# Side-chain swaps in a minibinder against a DUF302 protein

The target is a DUF302 domain-containing protein from Ferroplasmaceae.

Target sequence: MFLKYKSVHTFEETVKLATDFIKSKGITVFSIIDHRKNADNAGLEMQNETLILFGSPVVGTLLMKENPEIGIELPSKLLIYSTNSDVYILYKDPEEFLKVYAIRESTDAIEKLKMLYKQIVEQVI

Starting binder sequence: GVEAFLRELERLTRRFDREADRGNVRAMDDVMWAILTLQERFVQENPEQLELYAELFREAIARYFEADRRLGR

The predicted pose of the binder on its target:
Amino acid sequence: MFLKYKSVHTFEETVKLATDFIKSKGITVFSIIDHRKNADNAGLEMQNETLILFGSPVVGTLLMKENPEIGIELPSKLLIYSTNSDVYILYKDPEEFLKVYAIRESTDAIEKLKMLYKQIVEQVI
Amino acid sequence: GVEAFLRELERLTRRFDREADRGNVRAMDDVMWAILTLQERFVQENPEQLELYAELFREAIARYFEADRRLGR
């Protein structure tokens, strides 16, 4: 299930606040995928939409040692997009990974992900 | 070493409890991230201590959400 929140900031500010927060916690931002820039480079138009890929190798290792299949969900990601003048931040609820991947030992890693997403959202709502 | 790591972890944990008791949510969150960063650095430098890391990580996460729940978040 996706969790979606409306930002009280502009699109650009929302991306910056989320990215700056992640980096401020010592978490690696692996990639920022600017979908609109990619569309523009292809001569196509679209709304502002940016995907942020981030994570920690320690937490990811704990999860993947328990079940390698959860690696398809990693690194953690969040999506920021605008539509009809509103700006949204969206991510998959990590709680769902407990059931889908039968995570029983590394539940604290899932809880850390939930904590991180909650605090990122708090920067923009 | 392990001894220095445990001493710093204890210091940060006392600071976390203090900020949680004050209801200072921003400081509470910041201190927890310092704890988690310290633990991750420790296990990267001491990979043979993975089981100790996992135990302390579980304790830190439980402590955080207990405080978070107590504060009505």

Every structure and every effect on binding described here is computed, not measured.

1. The first candidate carries F65K and is predicted to bind far better than the start. On the binder's third helix, Phe65 lies against the target's Glu111 and Met115, whereas lysine touches only Glu111. The likely benefit is electrostatic, since a flexible, positively charged side chain suits an acidic neighbor better than a phenyl ring does. The swap is carried forward.

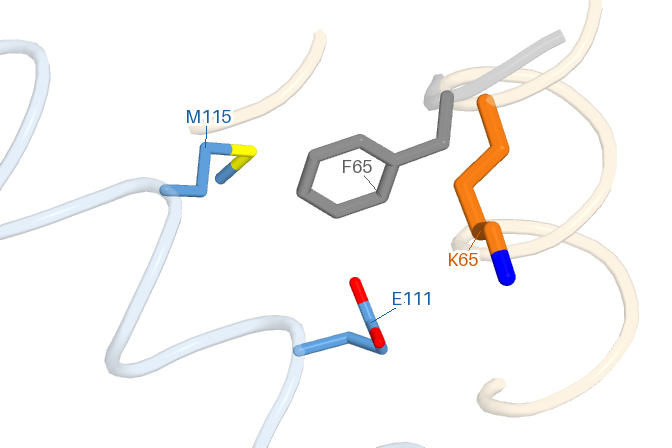
F65K beside target Glu111 and Met115, with the old side chain in gray, the new one in orange and target residues in blue. Only one of the repeated predictions is pictured each time, with dashes for its possible hydrogen bonds; the text goes by what most predictions agree on, which may be fewer bonds.

2. With E40D, on the second helix, the design ranks about level with the best design so far. The shorter aspartate gives up a hydrogen bond to the target's Ser56 but still touches Val58 and forms the salt bridge to Lys112. This suggests that the hydrogen bond is dispensable while the charge pair holds. The binder keeps Glu40.

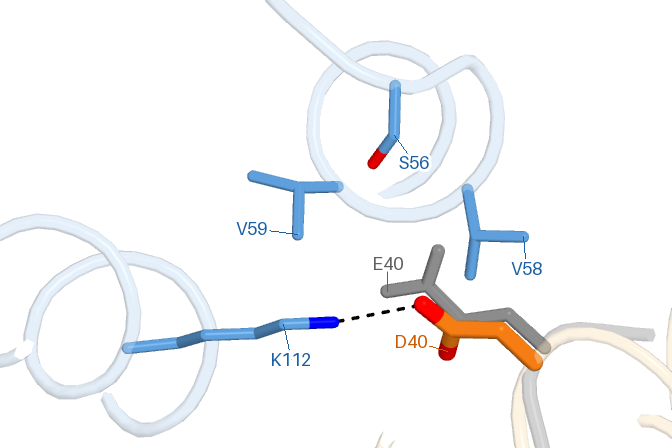
E40D with target Ser56, Val58, Val59 and Lys112.

3. W33F is expected to make a much weaker binder. From the second helix, Trp33 reaches the target's Lys25, Ile27, Lys112, Met115 and Leu116, and hydrogen-bonds to Gln119. Phenylalanine, smaller and without a ring NH, loses Ile27, Lys112 and that bond, which probably explains the drop. The salt bridge from binder Asp68 to target Lys118 also disappears, and the swap is discarded.

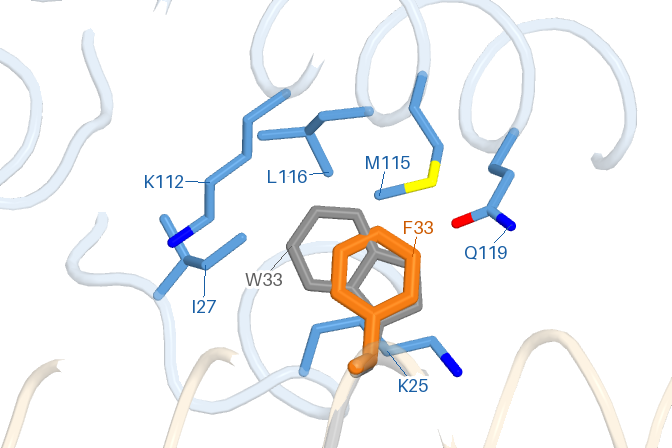
W33F among target Lys25, Ile27, Lys112, Met115, Leu116 and Gln119.

4. The Y53L candidate, altered on the third helix, ranks lower. Tyrosine rests against the target's Val58, and leucine holds that contact while adding Leu62. Elsewhere, however, binder Glu40 parts from target Val58 and binder Phe57 from target Asp108, even as other contacts form. With gains and losses mixed, the contacts offer no clear explanation. Tyr53 stays.

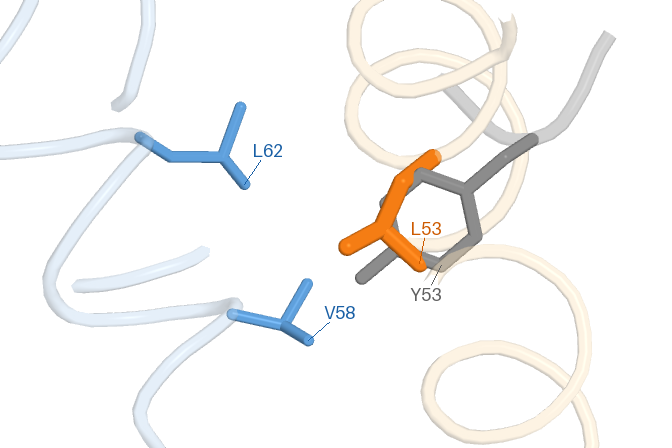
Y53L next to target Val58 and Leu62.

5. L36F is predicted to stabilize the complex. Leucine at this second-helix position touches only the target's Lys112, while phenylalanine spans Lys112 and Met115. The broader ring plausibly covers more of the nonpolar surface offered by the methionine and the lysine's carbon chain, although binder Trp33 loses some packing against target Gln119. L36F joins F65K in the best design so far.

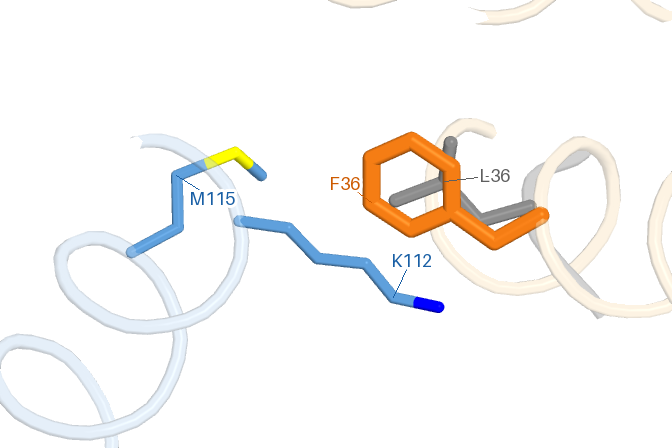
L36F alongside target Lys112 and Met115.

6. Next comes I61R, which is predicted to bind far worse. On the third helix, Ile61 sits among the target's Asp108, Glu111 and Lys112. Arginine forms a salt bridge to Glu111 but leaves Lys112, and binder Lys65 loses its own contact with Glu111. The two positive side chains may be competing for one acid, at the expense of compact packing. Isoleucine is retained.

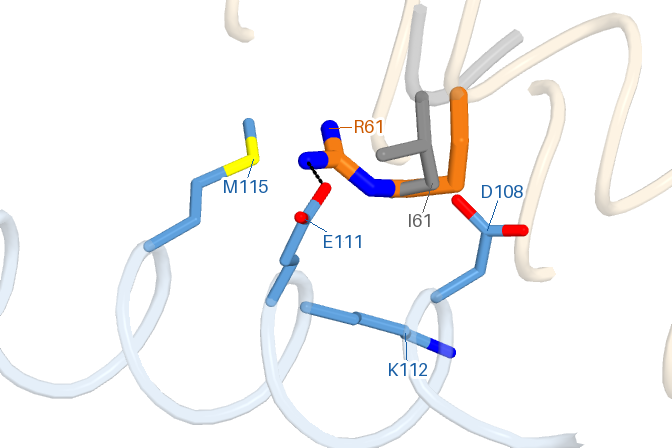
I61R with target Asp108, Glu111, Lys112 and Met115.

7. The candidate with Y53M ranks far lower than the best design so far. Methionine gives up tyrosine's contact with the target's Val58 and only grazes Leu62. A flexible chain seems a poor substitute for a rigid ring beside this hydrophobic patch, and the binder keeps Tyr53.

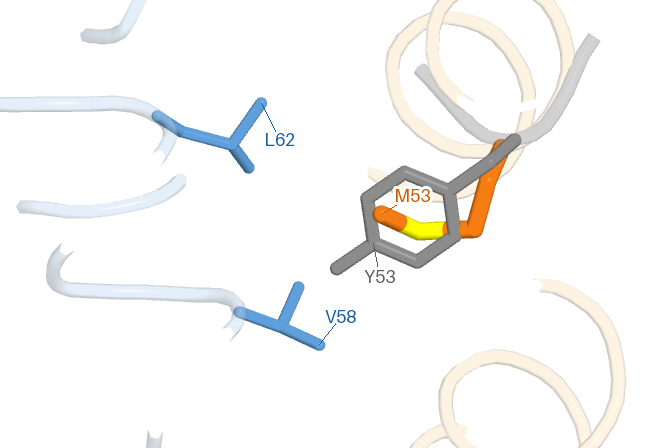
Y53M near target Val58 and Leu62.

8. W33F, now tried with Phe36 in the binder, is expected to give a weaker binder. Phenylalanine touches the target's Lys25, Met115, Leu116 and Gln119, but again lacks tryptophan's reach to Ile27 and Lys112 and its hydrogen bond to Gln119. Binder Arg73 also loses its salt bridge to target Glu122. The added ring one turn away apparently cannot make up for the indole, so Trp33 remains.

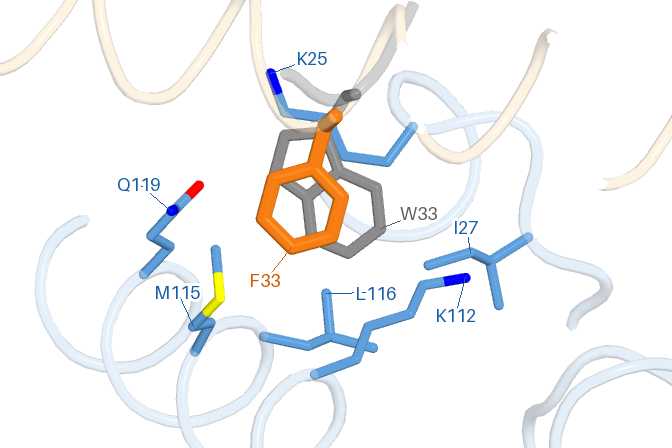
W33F surrounded by target Lys25, Ile27, Lys112, Met115, Leu116 and Gln119.

9. On the third helix, F57Q is predicted to destabilize the complex. Phe57 nestles among the target's Leu62, Asp108, Ala109 and Lys112, while glutamine holds on to Lys112 alone and hydrogen-bonds to it. A new hydrogen bond has to compete with water, and here it probably cannot repay the loss of a well-fitted ring. The swap is dropped.

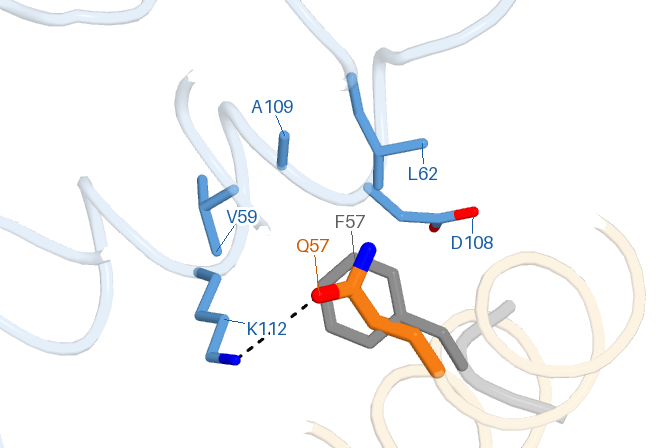
F57Q with target Val59, Leu62, Asp108, Ala109 and Lys112.

10. F57K, at the same position, ranks far lower. Lysine makes a salt bridge with the target's Asp108 but abandons Leu62, Ala109 and Lys112. Binder Arg58 also loses touch with target Asp108, as does binder Ile61 with target Lys112. Again a polar interaction appears to be worth less than the packing it replaces, and Phe57 stays.

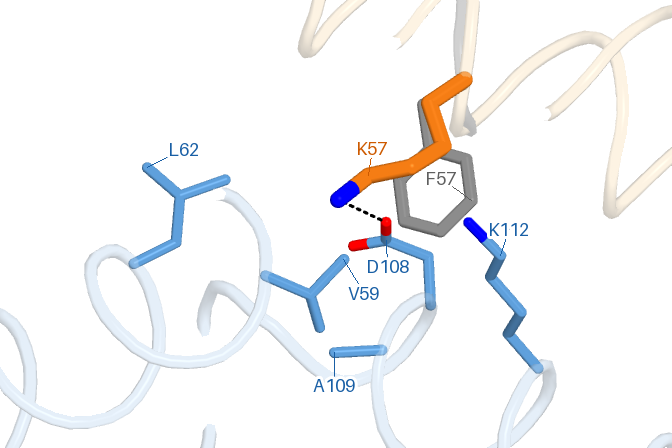
F57K among target Val59, Leu62, Asp108, Ala109 and Lys112.

11. With W33L, the design is predicted to bind worse. Leucine finds the target's Phe21 and touches Lys25 and Gln119, but it misses Ile27, Lys112 and Leu116, and its side chain cannot donate a hydrogen bond. Hydrophobic character alone does not seem to be enough at this site. Tryptophan is kept.

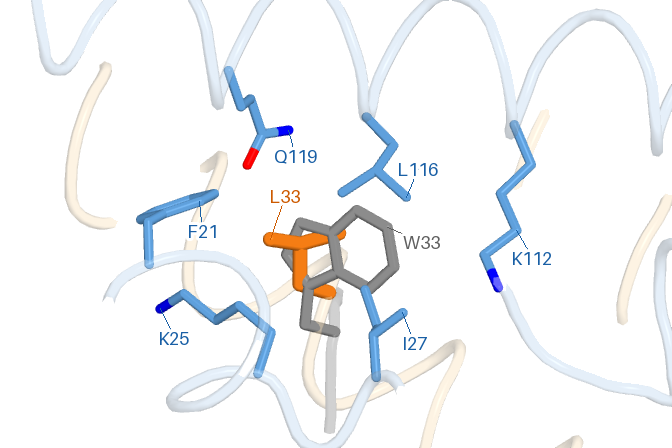
W33L with target Phe21, Lys25, Ile27, Lys112, Leu116 and Gln119.

12. The A54L candidate is expected to be a stronger binder. Alanine at this third-helix position makes no lasting contact with the target, whereas leucine extends to the target's Leu62. The gain likely comes from burying more nonpolar surface without sacrificing an existing contact. The best design so far now carries F65K, L36F and A54L.

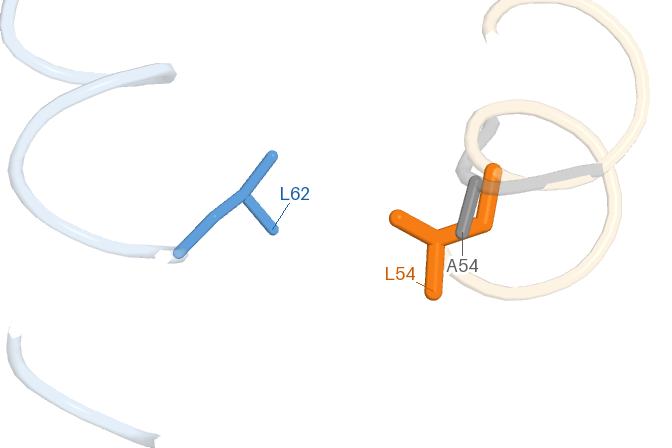
A54L beside target Leu62.

13. D29W and Y53R together rank far lower. On the second helix, Trp29 removes a negative charge near the target's Glu122 and lies against Phe21, Gln119 and Glu122. Binder Arg53, meanwhile, loses target Val58 and only brushes Leu62, and binder Leu54 comes away from that same leucine. Earlier results at position 53 make the arginine a suspect, but neither swap is tested alone. Both are set aside.

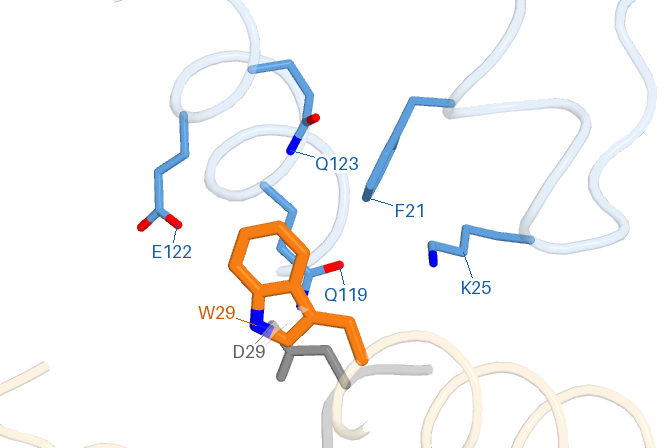
D29W with target Phe21, Lys25, Gln119, Glu122 and Gln123.

14. W33Y is predicted to destabilize the complex greatly. Tyrosine preserves contact with the target's Lys25, Lys112 and Leu116 and adds Met115, yet it loses Ile27, and its hydroxyl does not recreate the bond to Gln119. Phenylalanine and leucine share those two losses, which suggests that both the indole's shape and the placement of its NH matter. The binder retains Trp33.

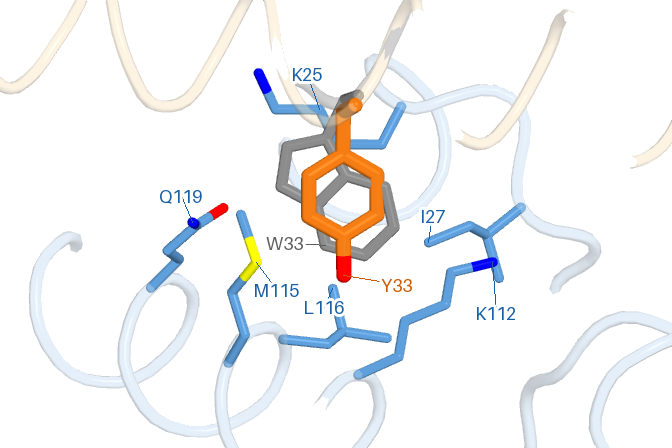
W33Y among target Lys25, Ile27, Lys112, Met115, Leu116 and Gln119.

15. A candidate bearing E40L is predicted to bind far worse. Leucine still meets the target's Val58 but cannot replace glutamate's salt bridge to Lys112, and binder Val43 slips away from Val58. Given that aspartate is tolerated here, the missing negative charge is the likeliest cause. The swap is not kept.

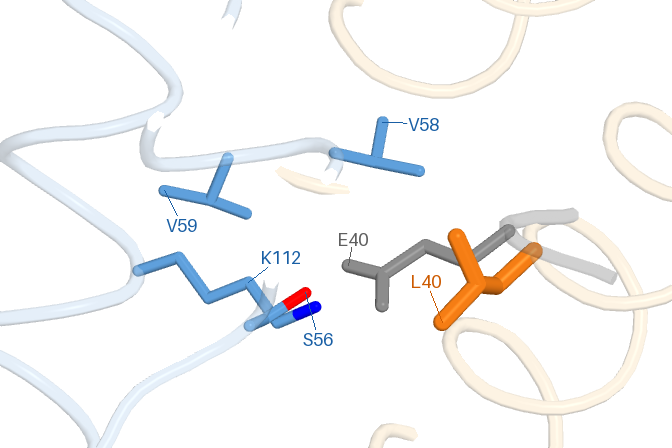
E40L near target Ser56, Val58, Val59 and Lys112.

16. E40W is expected to yield a much weaker binder. Tryptophan leans on the target's Pro57 and Val58, but the salt bridge to Lys112 is gone, and binder Val43 and Gln44 both lose Val58. A new salt bridge from binder Arg58 to target Asp108 evidently does not compensate. Bulk appears to be no substitute for charge, so Glu40 remains.

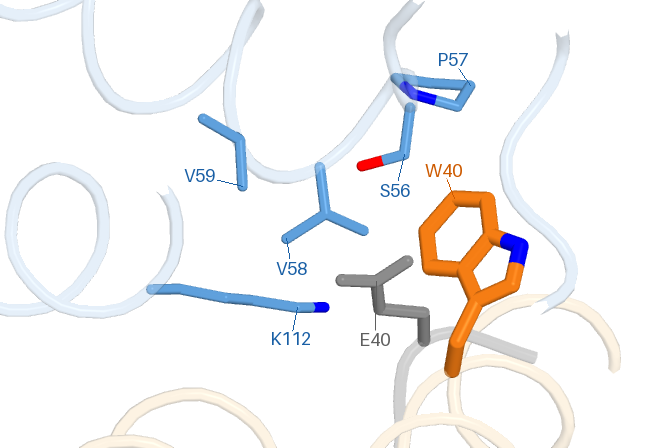
E40W with target Ser56, Pro57, Val58, Val59 and Lys112.

17. The F57Y candidate ranks far lower. Tyrosine keeps phenylalanine's contacts with the target's Asp108, Ala109 and Lys112 and loses only Leu62, while binder Glu40 and Arg58 even gain polar interactions. The contacts alone do not explain so large a drop, though the added hydroxyl may be hard to accommodate in a snug site. Phe57 is retained.

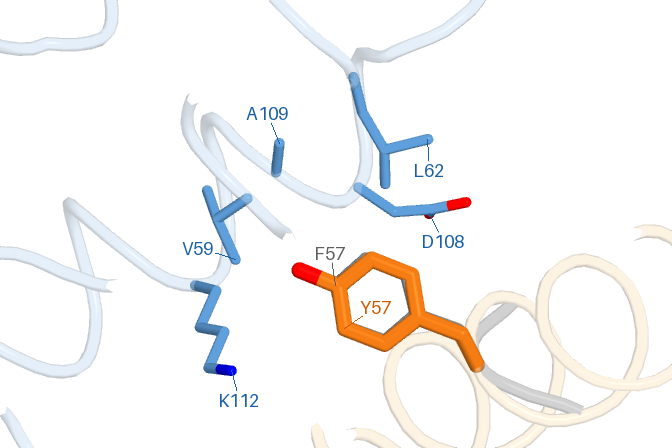
F57Y beside target Val59, Leu62, Asp108, Ala109 and Lys112.

18. Combining T37N and Y64Q gives a candidate that is predicted to bind better. On the second helix, threonine only skims the target's Lys25, whereas asparagine hydrogen-bonds to its backbone. On the third, glutamine keeps tyrosine's contact with target Met115 but loses the bond to Gln119, and binder Ile61 now reaches Met115 too. The backbone bond, the repacking or both could be responsible, since the swaps are not tested separately. Both are carried forward.

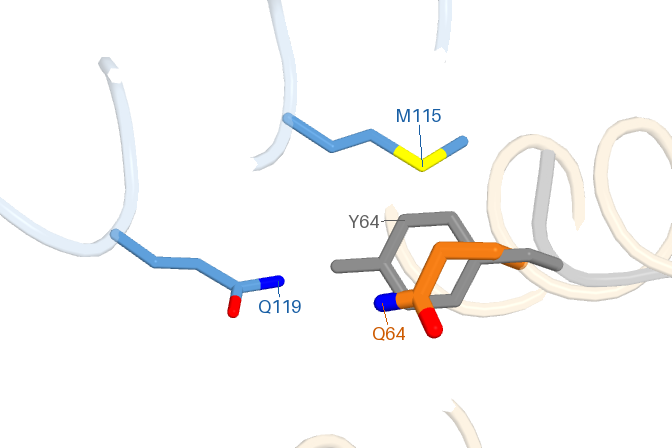
Y64Q next to target Met115 and Gln119.

19. E40W paired with L54W is predicted to destabilize the complex severely. Trp54 touches the target's Leu62, as leucine does. Binder Trp40 again gains target Pro57 and loses the Lys112 salt bridge, while binder Val43 and Gln44 part from target Val58. E40W could account for the drop, given its earlier result, so the effect of L54W remains unknown. Neither is kept.

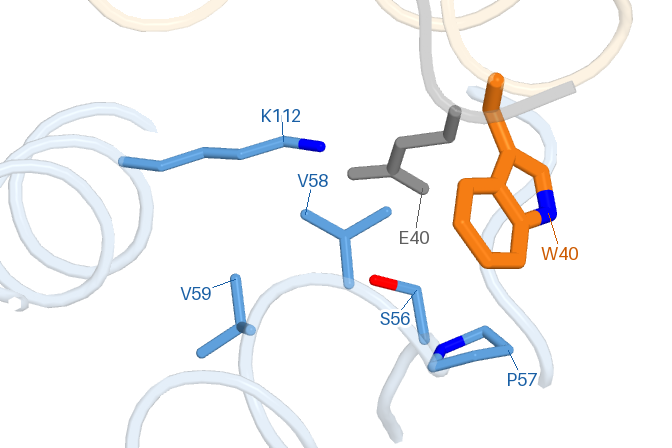
E40W among target Ser56, Pro57, Val58, Val59 and Lys112.

The best design overall is candidate 18, which carries L36F, T37N, A54L, Y64Q and F65K. It ranks far higher than the start, and its interface is predicted with confidence.

Final binder sequence: GVEAFLRELERLTRRFDREADRGNVRAMDDVMWAIFNLQERFVQENPEQLELYLELFREAIARQKEADRRLGR

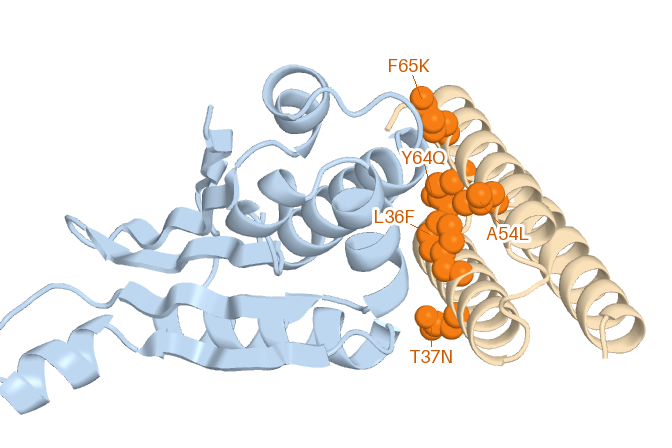
The final complex, with the target in pale blue, the binder in pale orange and side chains that differ from the start as orange spheres.

The predictions favor a binder whose second and third helices gather around the target's Lys112 and Met115. On the second helix, they call for tryptophan at 33, reaching target Ile27 and hydrogen-bonding to Gln119, and phenylalanine at 36, covering Lys112 and Met115. Position 40 needs an acid to pair with Lys112, and either glutamate or aspartate serves.

On the third helix, the predictions prefer Tyr53 and Leu54 against the target's hydrophobic Val58 and Leu62, with binder Phe57 and Ile61 fitted against the target helix from Asp108 to Lys112. Lysine suits binder position 65, where it forms a salt bridge to target Glu111 in the final model. Binder Asn37 and Gln64 are favored as a pair.

The swaps to avoid are those that shrink the binder's Trp33, remove the charge at 40, replace the ring at 53 or add polarity at 57 or 61. At those last two positions, even a new hydrogen bond or salt bridge comes with worse predicted binding when it costs nonpolar packing.